# Minibinder substitutions against a GrlR family regulatory protein

The target was a GrlR family regulatory protein from Cognatishimia.

Target sequence: MAHPTDGYYEVNFASNVGNVGAGKLTMKDLTISGVDVGFLYDGAFQELKDDEYTGHVELRQHNKDMESVFGDFQTYKLMLKGQIRDGKAELSATMVGQEDLSLSVQMSRVSTHRRPRGF

Starting binder sequence: MYSYSGNGDYEVLESKDYYDEENDRLIEDFELLFRSKKDGKRYLADLKVYSSDGKIDYELKKRPVN

Predicted structure:
């Protein structure tokens, strides 16, 4: 039975100091795998109530020439919370161990079929 | 000029996506221009993202540009 959040997502994020970024991820059974030009993402969400979620994501640098939005971190963890509904997510995130470092995170599921687009 | 990443400015120059029906996966190919904070040089990069059934893989090729 497929979880209603399963799918491929575009991710956009903005730090509390104005830096922005984008990435791609897939969600399957609340498990997350993702990537951008600098980092790999690996994590999971946990359901609370009424489309509310909490989650954790570990980020690991794969490209030494791209620093994190937070600076010179090679590996770090985020705690996330917010809503995921109808293929859209609005989440806030903070770095574990550095609570004043935060992101707003928006995710949108791509409307795709395996063969033709839009079906 | 705007920035897309918190660890440096980058710009998506081109993106393409298509389905690989033989392997049942989404392939997204991005051409990017970014500036490294380590050496100050701009890099041209090709990032390919392979997404299937809850898994993601990627390939990154980059080279500095003048």
């Amino acid at each position: 039975m497929a979880h209603p959040t399963d799918g491929y997502y575009e991710v956009n994020f903005a730090s509390n100091v104005g830096n922005v970024g984008a990435g791609k991820l897939t969600m399957k059974d609340l498990t997350i795998s993702g990537v951008d030009v600098g980092f790999l993402y690996d994590g999971a969400f946990q359901e609370l109530k009424d489309d509310e979620y909490t989650g954790h994501v570990e980020l690991r640098q794969h490209n030494k020439d791209m620093e994190s939005v937070f600076g010179d971190f090679q590996t770090y963890k985020l705690m996330l919370k917010g809503q995921i509904r109808d293929g859209k997510a609005e989440l806030s995130a903070t770095m574990v161990g550095q609570e004043d470092l935060s992101l707003s995170v928006q995710m949108s599921r791509v409307s795709t079929h395996r063969r033709p687009r839009g079906f | 000029m705007y920035s897309y990443s918190g660890n440096g400015d980058y710009e998506v120059l081109e993106s393409k996506d298509y389905y690989d029906e033989e392997n049942d996966r989404l392939i997204e190919d991005f051409e990017l221009l970014f500036r490294s904070k380590k050496d100050g040089k701009r890099y041209l990069a090709d990032l390919k993202v392979y997404s299937s059934d809850g898994k993601i893989d990627y390939e990154l090729k980059k080279r500095p540009v003048n």

All structures and effects on binding described here were computational predictions, not measurements.

## 1. Binder positions 28 and 60

Arginine in place of Glu28, with phenylalanine in place of Leu60, was strongly disfavored by the calculation against the starting design, the initial baseline. Glu28, on the binder's second strand, had formed a salt bridge with target Lys24, and fourth-strand Leu60 had rested against target Asn63. The mutant could not be placed reliably. Repulsion between arginine and lysine was a plausible cause, though neither substitution was tested alone.

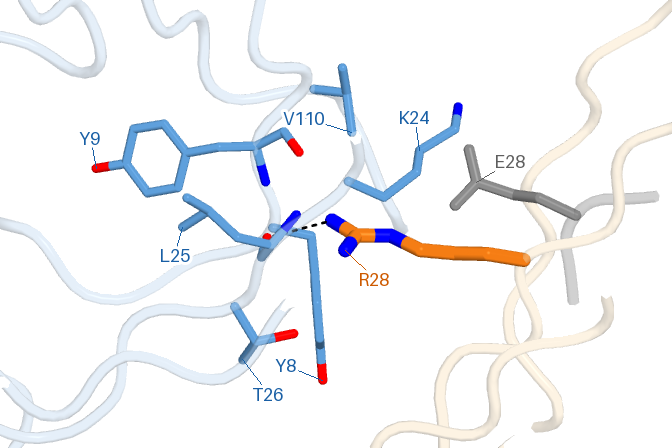
Arginine (orange) in place of binder Glu28 (gray), with target residues including Tyr8, Lys24 and Thr26 in blue. The close-ups each come from a single predicted structure, whose polar contacts are dashed; a bond that most other predictions lack is treated as absent in the text.

## 2. Binder positions 36 and 51

The calculation disfavored isoleucine in place of Ser36 together with histidine in place of Ser51. Isoleucine, lacking a hydroxyl, still touched target Asp65 but lost serine's hydrogen bond to it. On the third strand, His51 stayed against target Tyr8 and added a hydrogen bond to target Thr26, yet the binder shifted and its Phe34 left Asp65.

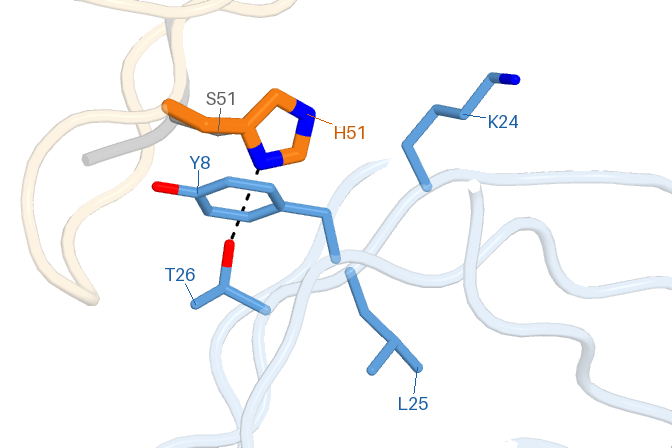
Histidine in place of binder Ser51, with target Tyr8, Lys24 and Thr26.

## 3. Binder positions 26 and 43

Methionine in place of Leu26, paired with arginine in place of Tyr43, was disfavored. Leu26 had lain against target Tyr8, whereas methionine only grazed target Thr112 and Arg115. Tyr43 had covered target Asp65, but arginine found no stable partner despite its complementary charge. A new salt bridge from binder Lys38 to Asp65 apparently did not offset the lost packing.

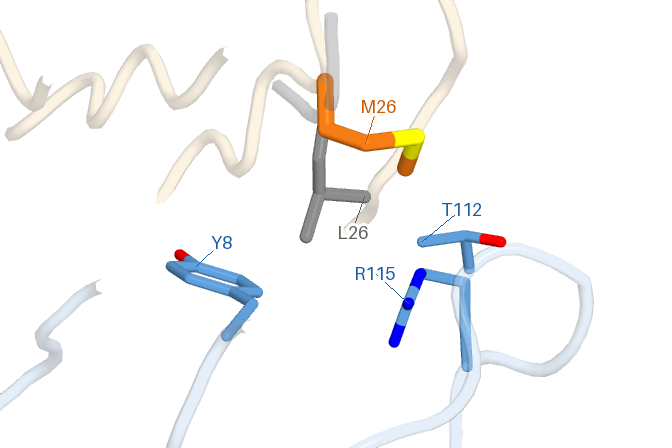
Methionine in place of binder Leu26, with target Tyr8, Thr112 and Arg115.

## 4. Binder positions 9 and 51

Glycine in place of Asp9 and alanine in place of Ser51 were together favored, and this mutant became the baseline. Loop residue Asp9 had made no lasting contact, and glycine just brushed target Met66. Alanine kept serine's contact with target Tyr8, while binder Glu28 gained packing and a hydrogen bond with that tyrosine. A small nonpolar group may have suited the ring, or the more flexible loop may have helped.

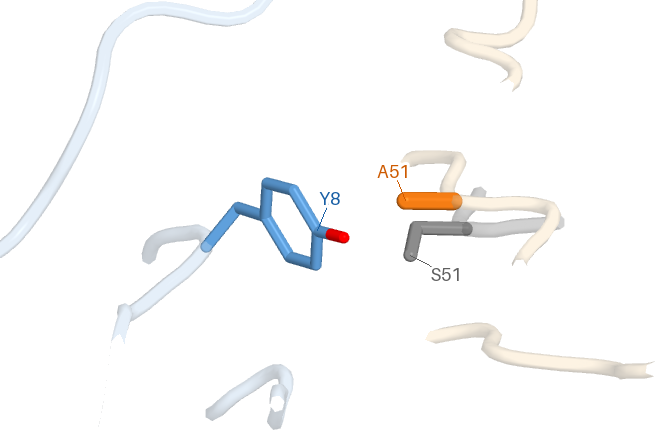
Alanine in place of binder Ser51, with target Tyr8.

## 5. Binder positions 19 and 32

With glutamate in place of Tyr19 and methionine in place of Leu32, the mutant was strongly disfavored. First-strand Tyr19 had leaned on target His113 and Arg114, and second-strand Leu32 on target Val37. No dependable arrangement emerged, so the loss of these aromatic and aliphatic contacts remained only a possible explanation.

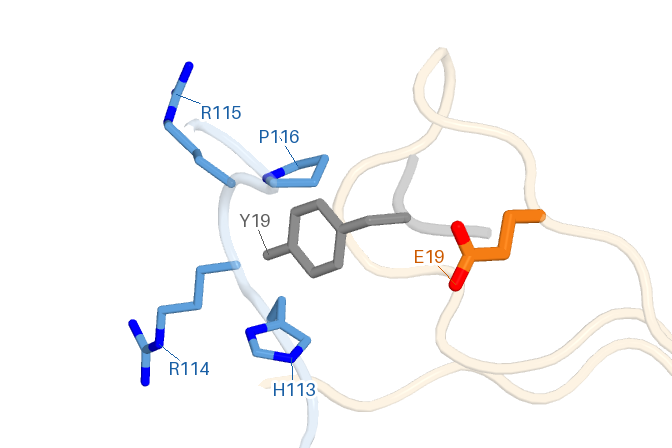
Glutamate in place of binder Tyr19, laid onto the baseline pose, with target His113, Arg114 and Arg115.

## 6. Binder positions 1 and 28

The calculation strongly disfavored leucine in place of Met1 combined with tyrosine in place of Glu28. The previously free N-terminal residue now nestled among target Phe13, Tyr41, Leu59, Val69 and Leu103. Tyr28 still touched target Lys24, but the salt bridge was gone, as was the hydrogen bond to target Tyr8. As in mutant 1, this suggested that the carboxylate mattered.

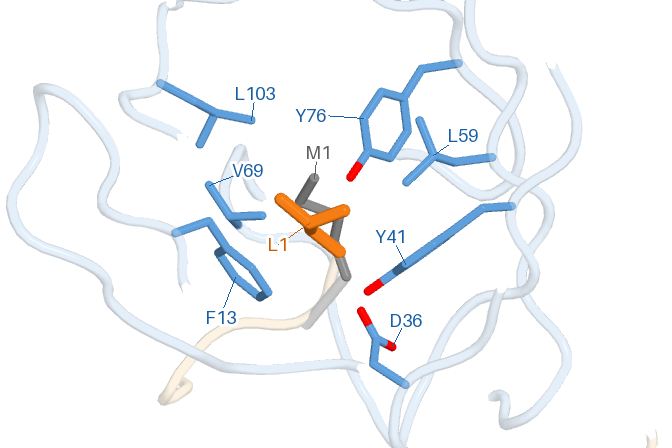
Leucine in place of binder Met1, with target Phe13, Tyr41, Leu59, Val69 and Leu103.

## 7. Binder positions 34 and 49

Tryptophan in place of Phe34, with isoleucine in place of Val49, was favored, and both entered the baseline. Tryptophan retained the contacts with target Val37, Asp65 and Met66, and its ring NH allowed a hydrogen bond to the Asp65 backbone. Isoleucine, one carbon larger, reached target Lys24 as well as Val35. Binder Lys38 also engaged target Glu67, although binder Phe30 and Ser36 lost contacts. Either enlargement may have improved the fit.

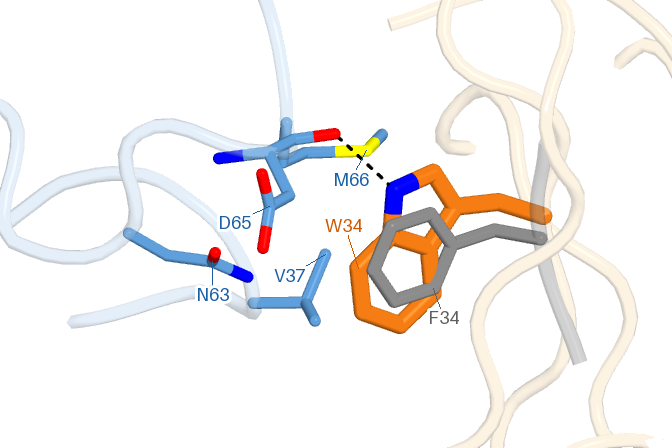
Tryptophan in place of binder Phe34, with target Val37, Asp65 and Met66.

## 8. Binder positions 52 and 55

Proline in place of Ser52 plus arginine in place of Lys55 was heavily disfavored. Both positions only skimmed target Thr26 before and after, with arginine also grazing target Ser33. The binder moved, and its Trp34 lost target Val37 and the bond to Asp65. Proline, which has no backbone NH, may have distorted the third strand; the local contacts explained little.

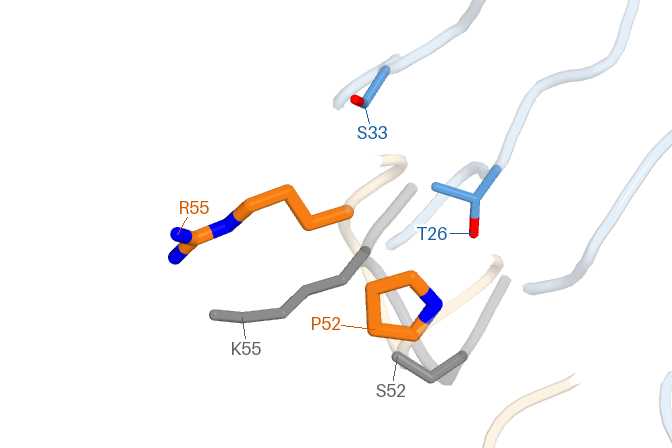
Arginine in place of binder Lys55 and proline in place of Ser52, with target Thr26 and Ser33.

## 9. Binder positions 10 and 62

A mutant with phenylalanine in place of Tyr10 and arginine in place of Lys62 was strongly disfavored. Phenylalanine kept target Val37 and added Met66, but lacked the hydroxyl for tyrosine's bond to the target Ala22 backbone. Arginine preserved the salt bridge to target Asp65 but not the hydrogen bond to Asn63. The binder shifted, suggesting that these bonds had helped to position it.

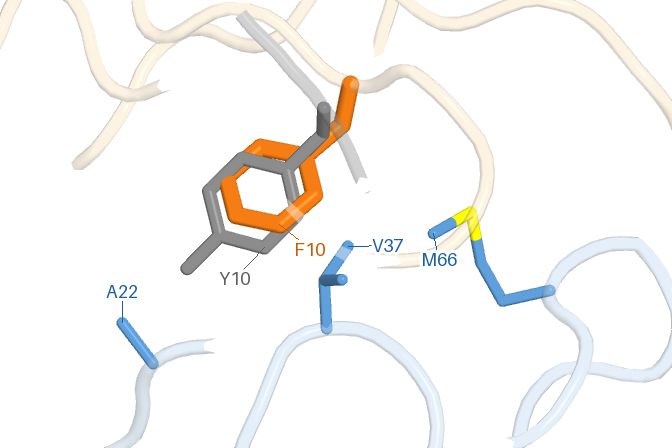
Phenylalanine in place of binder Tyr10, with target Ala22, Val37 and Met66.

## 10. Binder positions 2 and 51

Glycine in place of Tyr2, alongside histidine in place of Ala51, was disfavored by a wide margin. Position 2 traded packing against target Asn19 for a backbone hydrogen bond to target Asp36 as the binder repositioned. Histidine touched target Lys24 in addition to Tyr8, while binder Glu28 lost its hold on Tyr8. Taken with mutant 2, this hinted that histidine was too bulky here.

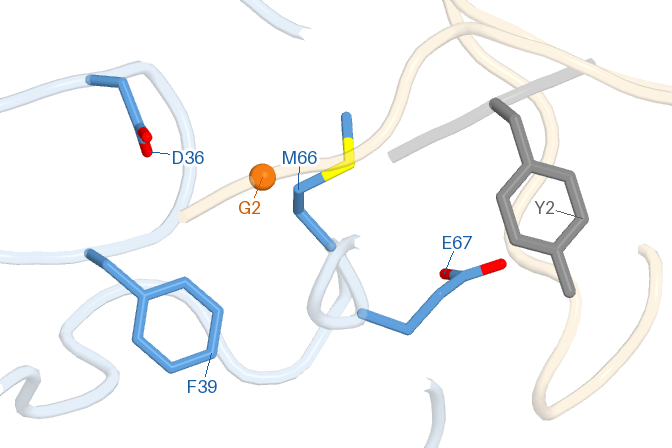
Glycine in place of binder Tyr2, with the old binder laid onto the new pose beside target Asp36, Phe39, Met66 and Glu67.

## 11. Binder positions 26 and 47

The calculation strongly disfavored glutamine in place of Leu26 with glutamate in place of Leu47. Glutamine kept target Tyr8 but lost Thr112. Third-strand Leu47 had sat against target Val37, whereas glutamate scarcely reached it or target Asp36. Binder Leu32 and Trp34 also left Val37 in the shifted complex. A negative charge probably fitted poorly beside a valine and an aspartate.

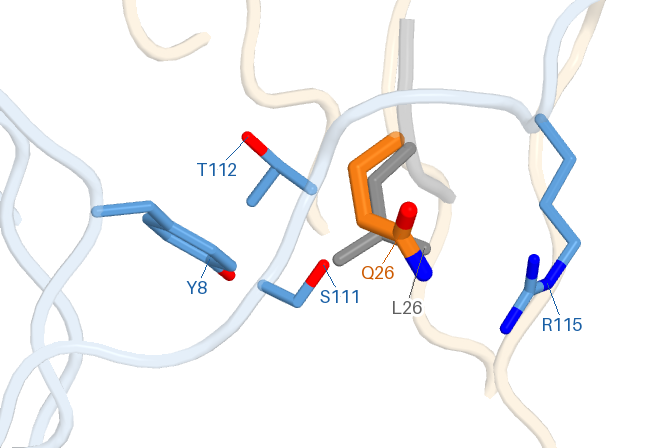
Glutamine in place of binder Leu26, with target Tyr8, Thr112 and Arg115.

## 12. Binder positions 6 and 49

Phenylalanine in place of Gly6 and tryptophan in place of Ile49 were together heavily disfavored. Gly6 had no persistent partner in the baseline, while Ile49 had fitted against target Lys24 and Val35. The mutant's placement was too uncertain to read contacts from, though tryptophan may have exceeded a space that accepted valine and isoleucine.

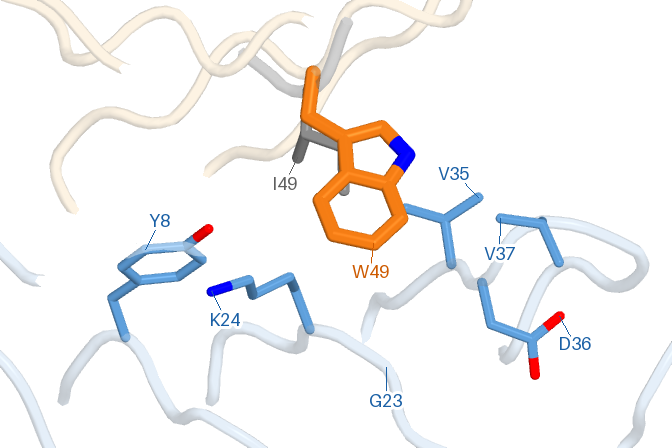
Tryptophan in place of binder Ile49, with target Tyr8, Lys24, Val35 and Val37.

## 13. Binder positions 8 and 60

Glutamate in place of Gly8, with isoleucine in place of Leu60, was neither favored nor disfavored, so the baseline stood. Position 8 went from glancing contacts, including target Val20 and Met66, to none that lasted. Position 60 moved from target Asn63 to His62. As the binder shifted, its Tyr10 left target Val37 and its Tyr4 met target Met66, so gains and losses may have balanced.

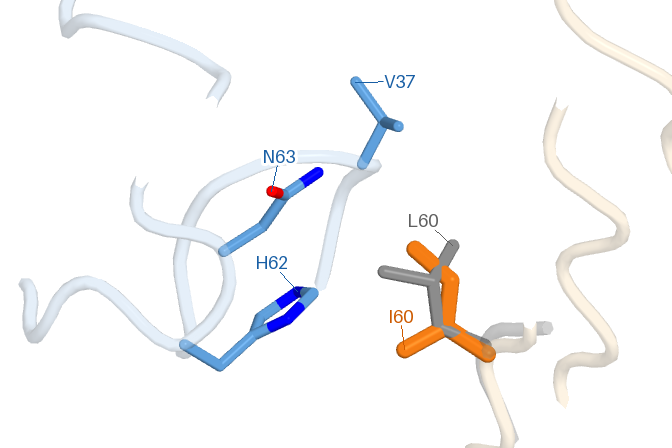
Isoleucine in place of binder Leu60, with target Val37, His62 and Asn63.

## 14. Binder positions 17 and 60

Glutamate in place of both Asp17 and Leu60 was strongly disfavored. Position 17, previously unengaged, only brushed target Val110. Glu60 exchanged leucine's packing against target Asn63 for marginal contact with His62 and Asn63, and the binder moved, loosening its Trp34. Since isoleucine had been tolerated, position 60 seemed to prefer an aliphatic side chain.

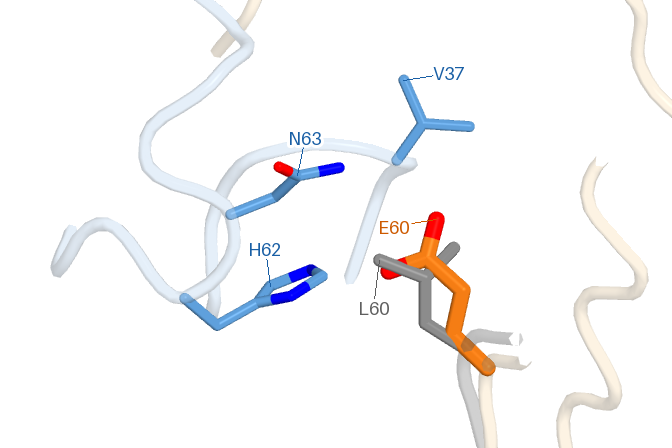
Glutamate in place of binder Leu60, with target Val37, His62 and Asn63.

## 15. Binder positions 2 and 34

The calculation was essentially indifferent to aspartate in place of Tyr2 with phenylalanine in place of Trp34, and neither was kept. Position 2 let go of target Asn19. Phenylalanine held target Asp65 and Met66 but lost Val37 and the backbone hydrogen bond. Binder Ser36 regained its bond to Asp65, perhaps compensating. This cautioned against crediting tryptophan alone for mutant 7.

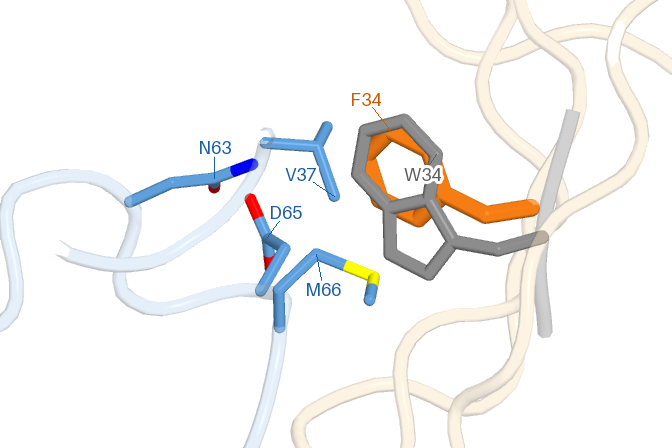
Phenylalanine in place of binder Trp34, with target Val37, Asp65 and Met66.

## 16. Binder positions 8 and 58

Asparagine in place of Gly8 plus tryptophan in place of Tyr58 was disfavored. Position 8 remained peripheral, and on the fourth strand tryptophan met the same target residues as tyrosine: Val35, Leu40 and His62. The cost may have been indirect, since binder Tyr43 lost a hydrogen bond to target Asp65 and binder Leu47 parted from target Val37.

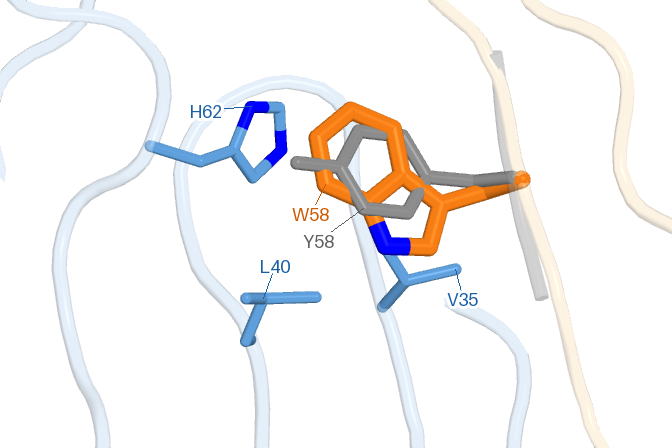
Tryptophan in place of binder Tyr58, with target Val35, Leu40 and His62.

## 17. Binder positions 2 and 58

The calculation disfavored methionine in place of Tyr2 with leucine in place of Tyr58. Methionine lost target Asn19, while leucine kept target Val35 and His62 but fell short of Leu40, and the binder shifted. Because losing Asn19 had been tolerated in mutant 15, the smaller side chain at 58 was the likelier cause.

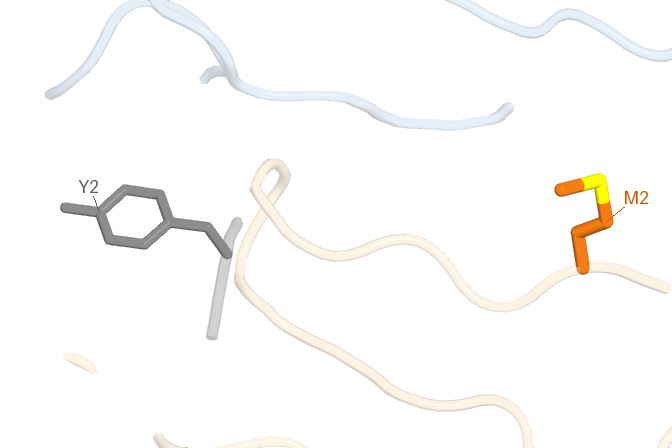
Methionine in place of binder Tyr2, with the old binder laid onto the new pose and no target residue near enough to draw.

## 18. Binder positions 43 and 58

With leucine in place of Tyr43 and threonine in place of Tyr58, the mutant was strongly disfavored. Leu43 hardly reached target Asp65, which tyrosine had both covered and hydrogen-bonded. Thr58 retained target Val35 but lost Leu40 and His62. The binder moved and its Trp34 lost contacts, consistent with one or both tyrosines having braced the interface.

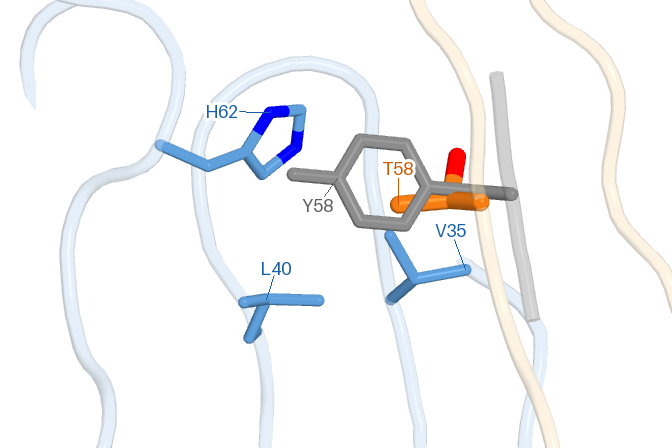
Threonine in place of binder Tyr58, with target Val35, Leu40 and His62.

## 19. Binder positions 6 and 39

Leucine in place of Gly6, with serine in place of Asp39, was favored and became the baseline. Neither new loop residue made sustained contact with the target. Asp39, however, had lain close to target Asp65, so neutral serine plausibly relieved repulsion. Binder Lys62 also gained packing against target Asn63. The contacts showed no role for Leu6, but one could not be excluded.

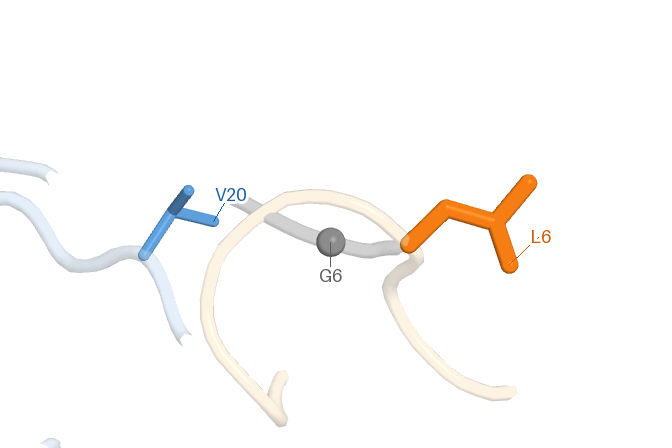
Leucine in place of binder Gly6, with target Val20.

## Final design

Mutant 19 was the best overall: MYSYSLNGGYEVLESKDYYDEENDRLIEDFELLWRSKKSGKRYLADLKIYASDGKIDYELKKRPVN

It carried Leu6, Gly9, Trp34, Ser39, Ile49 and Ala51. The calculation strongly favored it over the starting design and predicted its interface with confidence.

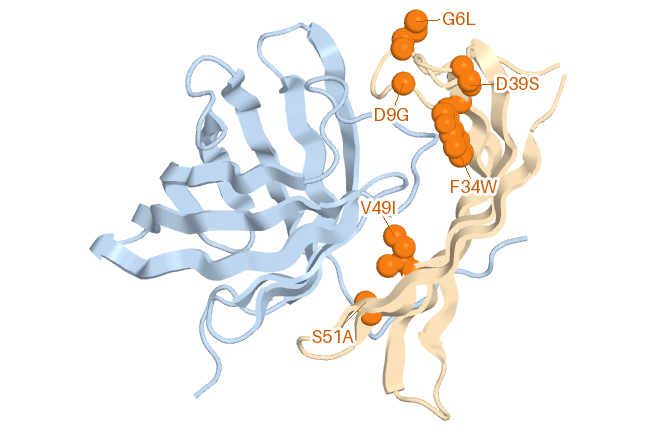
The final complex, with the target pale blue, the binder pale orange and side chains that differed from the start as orange spheres.

## What the predictions favored

The predictions favored nonpolar strand residues over target Val35, Val37 and Leu40, supplied by binder Leu32, Leu47, Ile49, Ile56, Tyr58 and an aromatic ring at 34. Binder Leu26 and a small residue at 51 suited target Tyr8, while leucine or isoleucine at 60 suited target His62 and Asn63.

Around this core, they favored binder Glu28 facing target Lys24 and Tyr8, binder Tyr10 bonded to the target Ala22 backbone, and binder Tyr43 and Lys62 engaging target Asp65, with a neutral residue at binder position 39.

Because substitutions came in pairs, individual preferences remained inferences. On that basis, the changes to avoid in the binder were loss of the acid at 28, new acids at 19, 47 or 60, bulky rings at 49 or 51, proline at 52, and replacement of the tyrosines at 10, 43 and 58.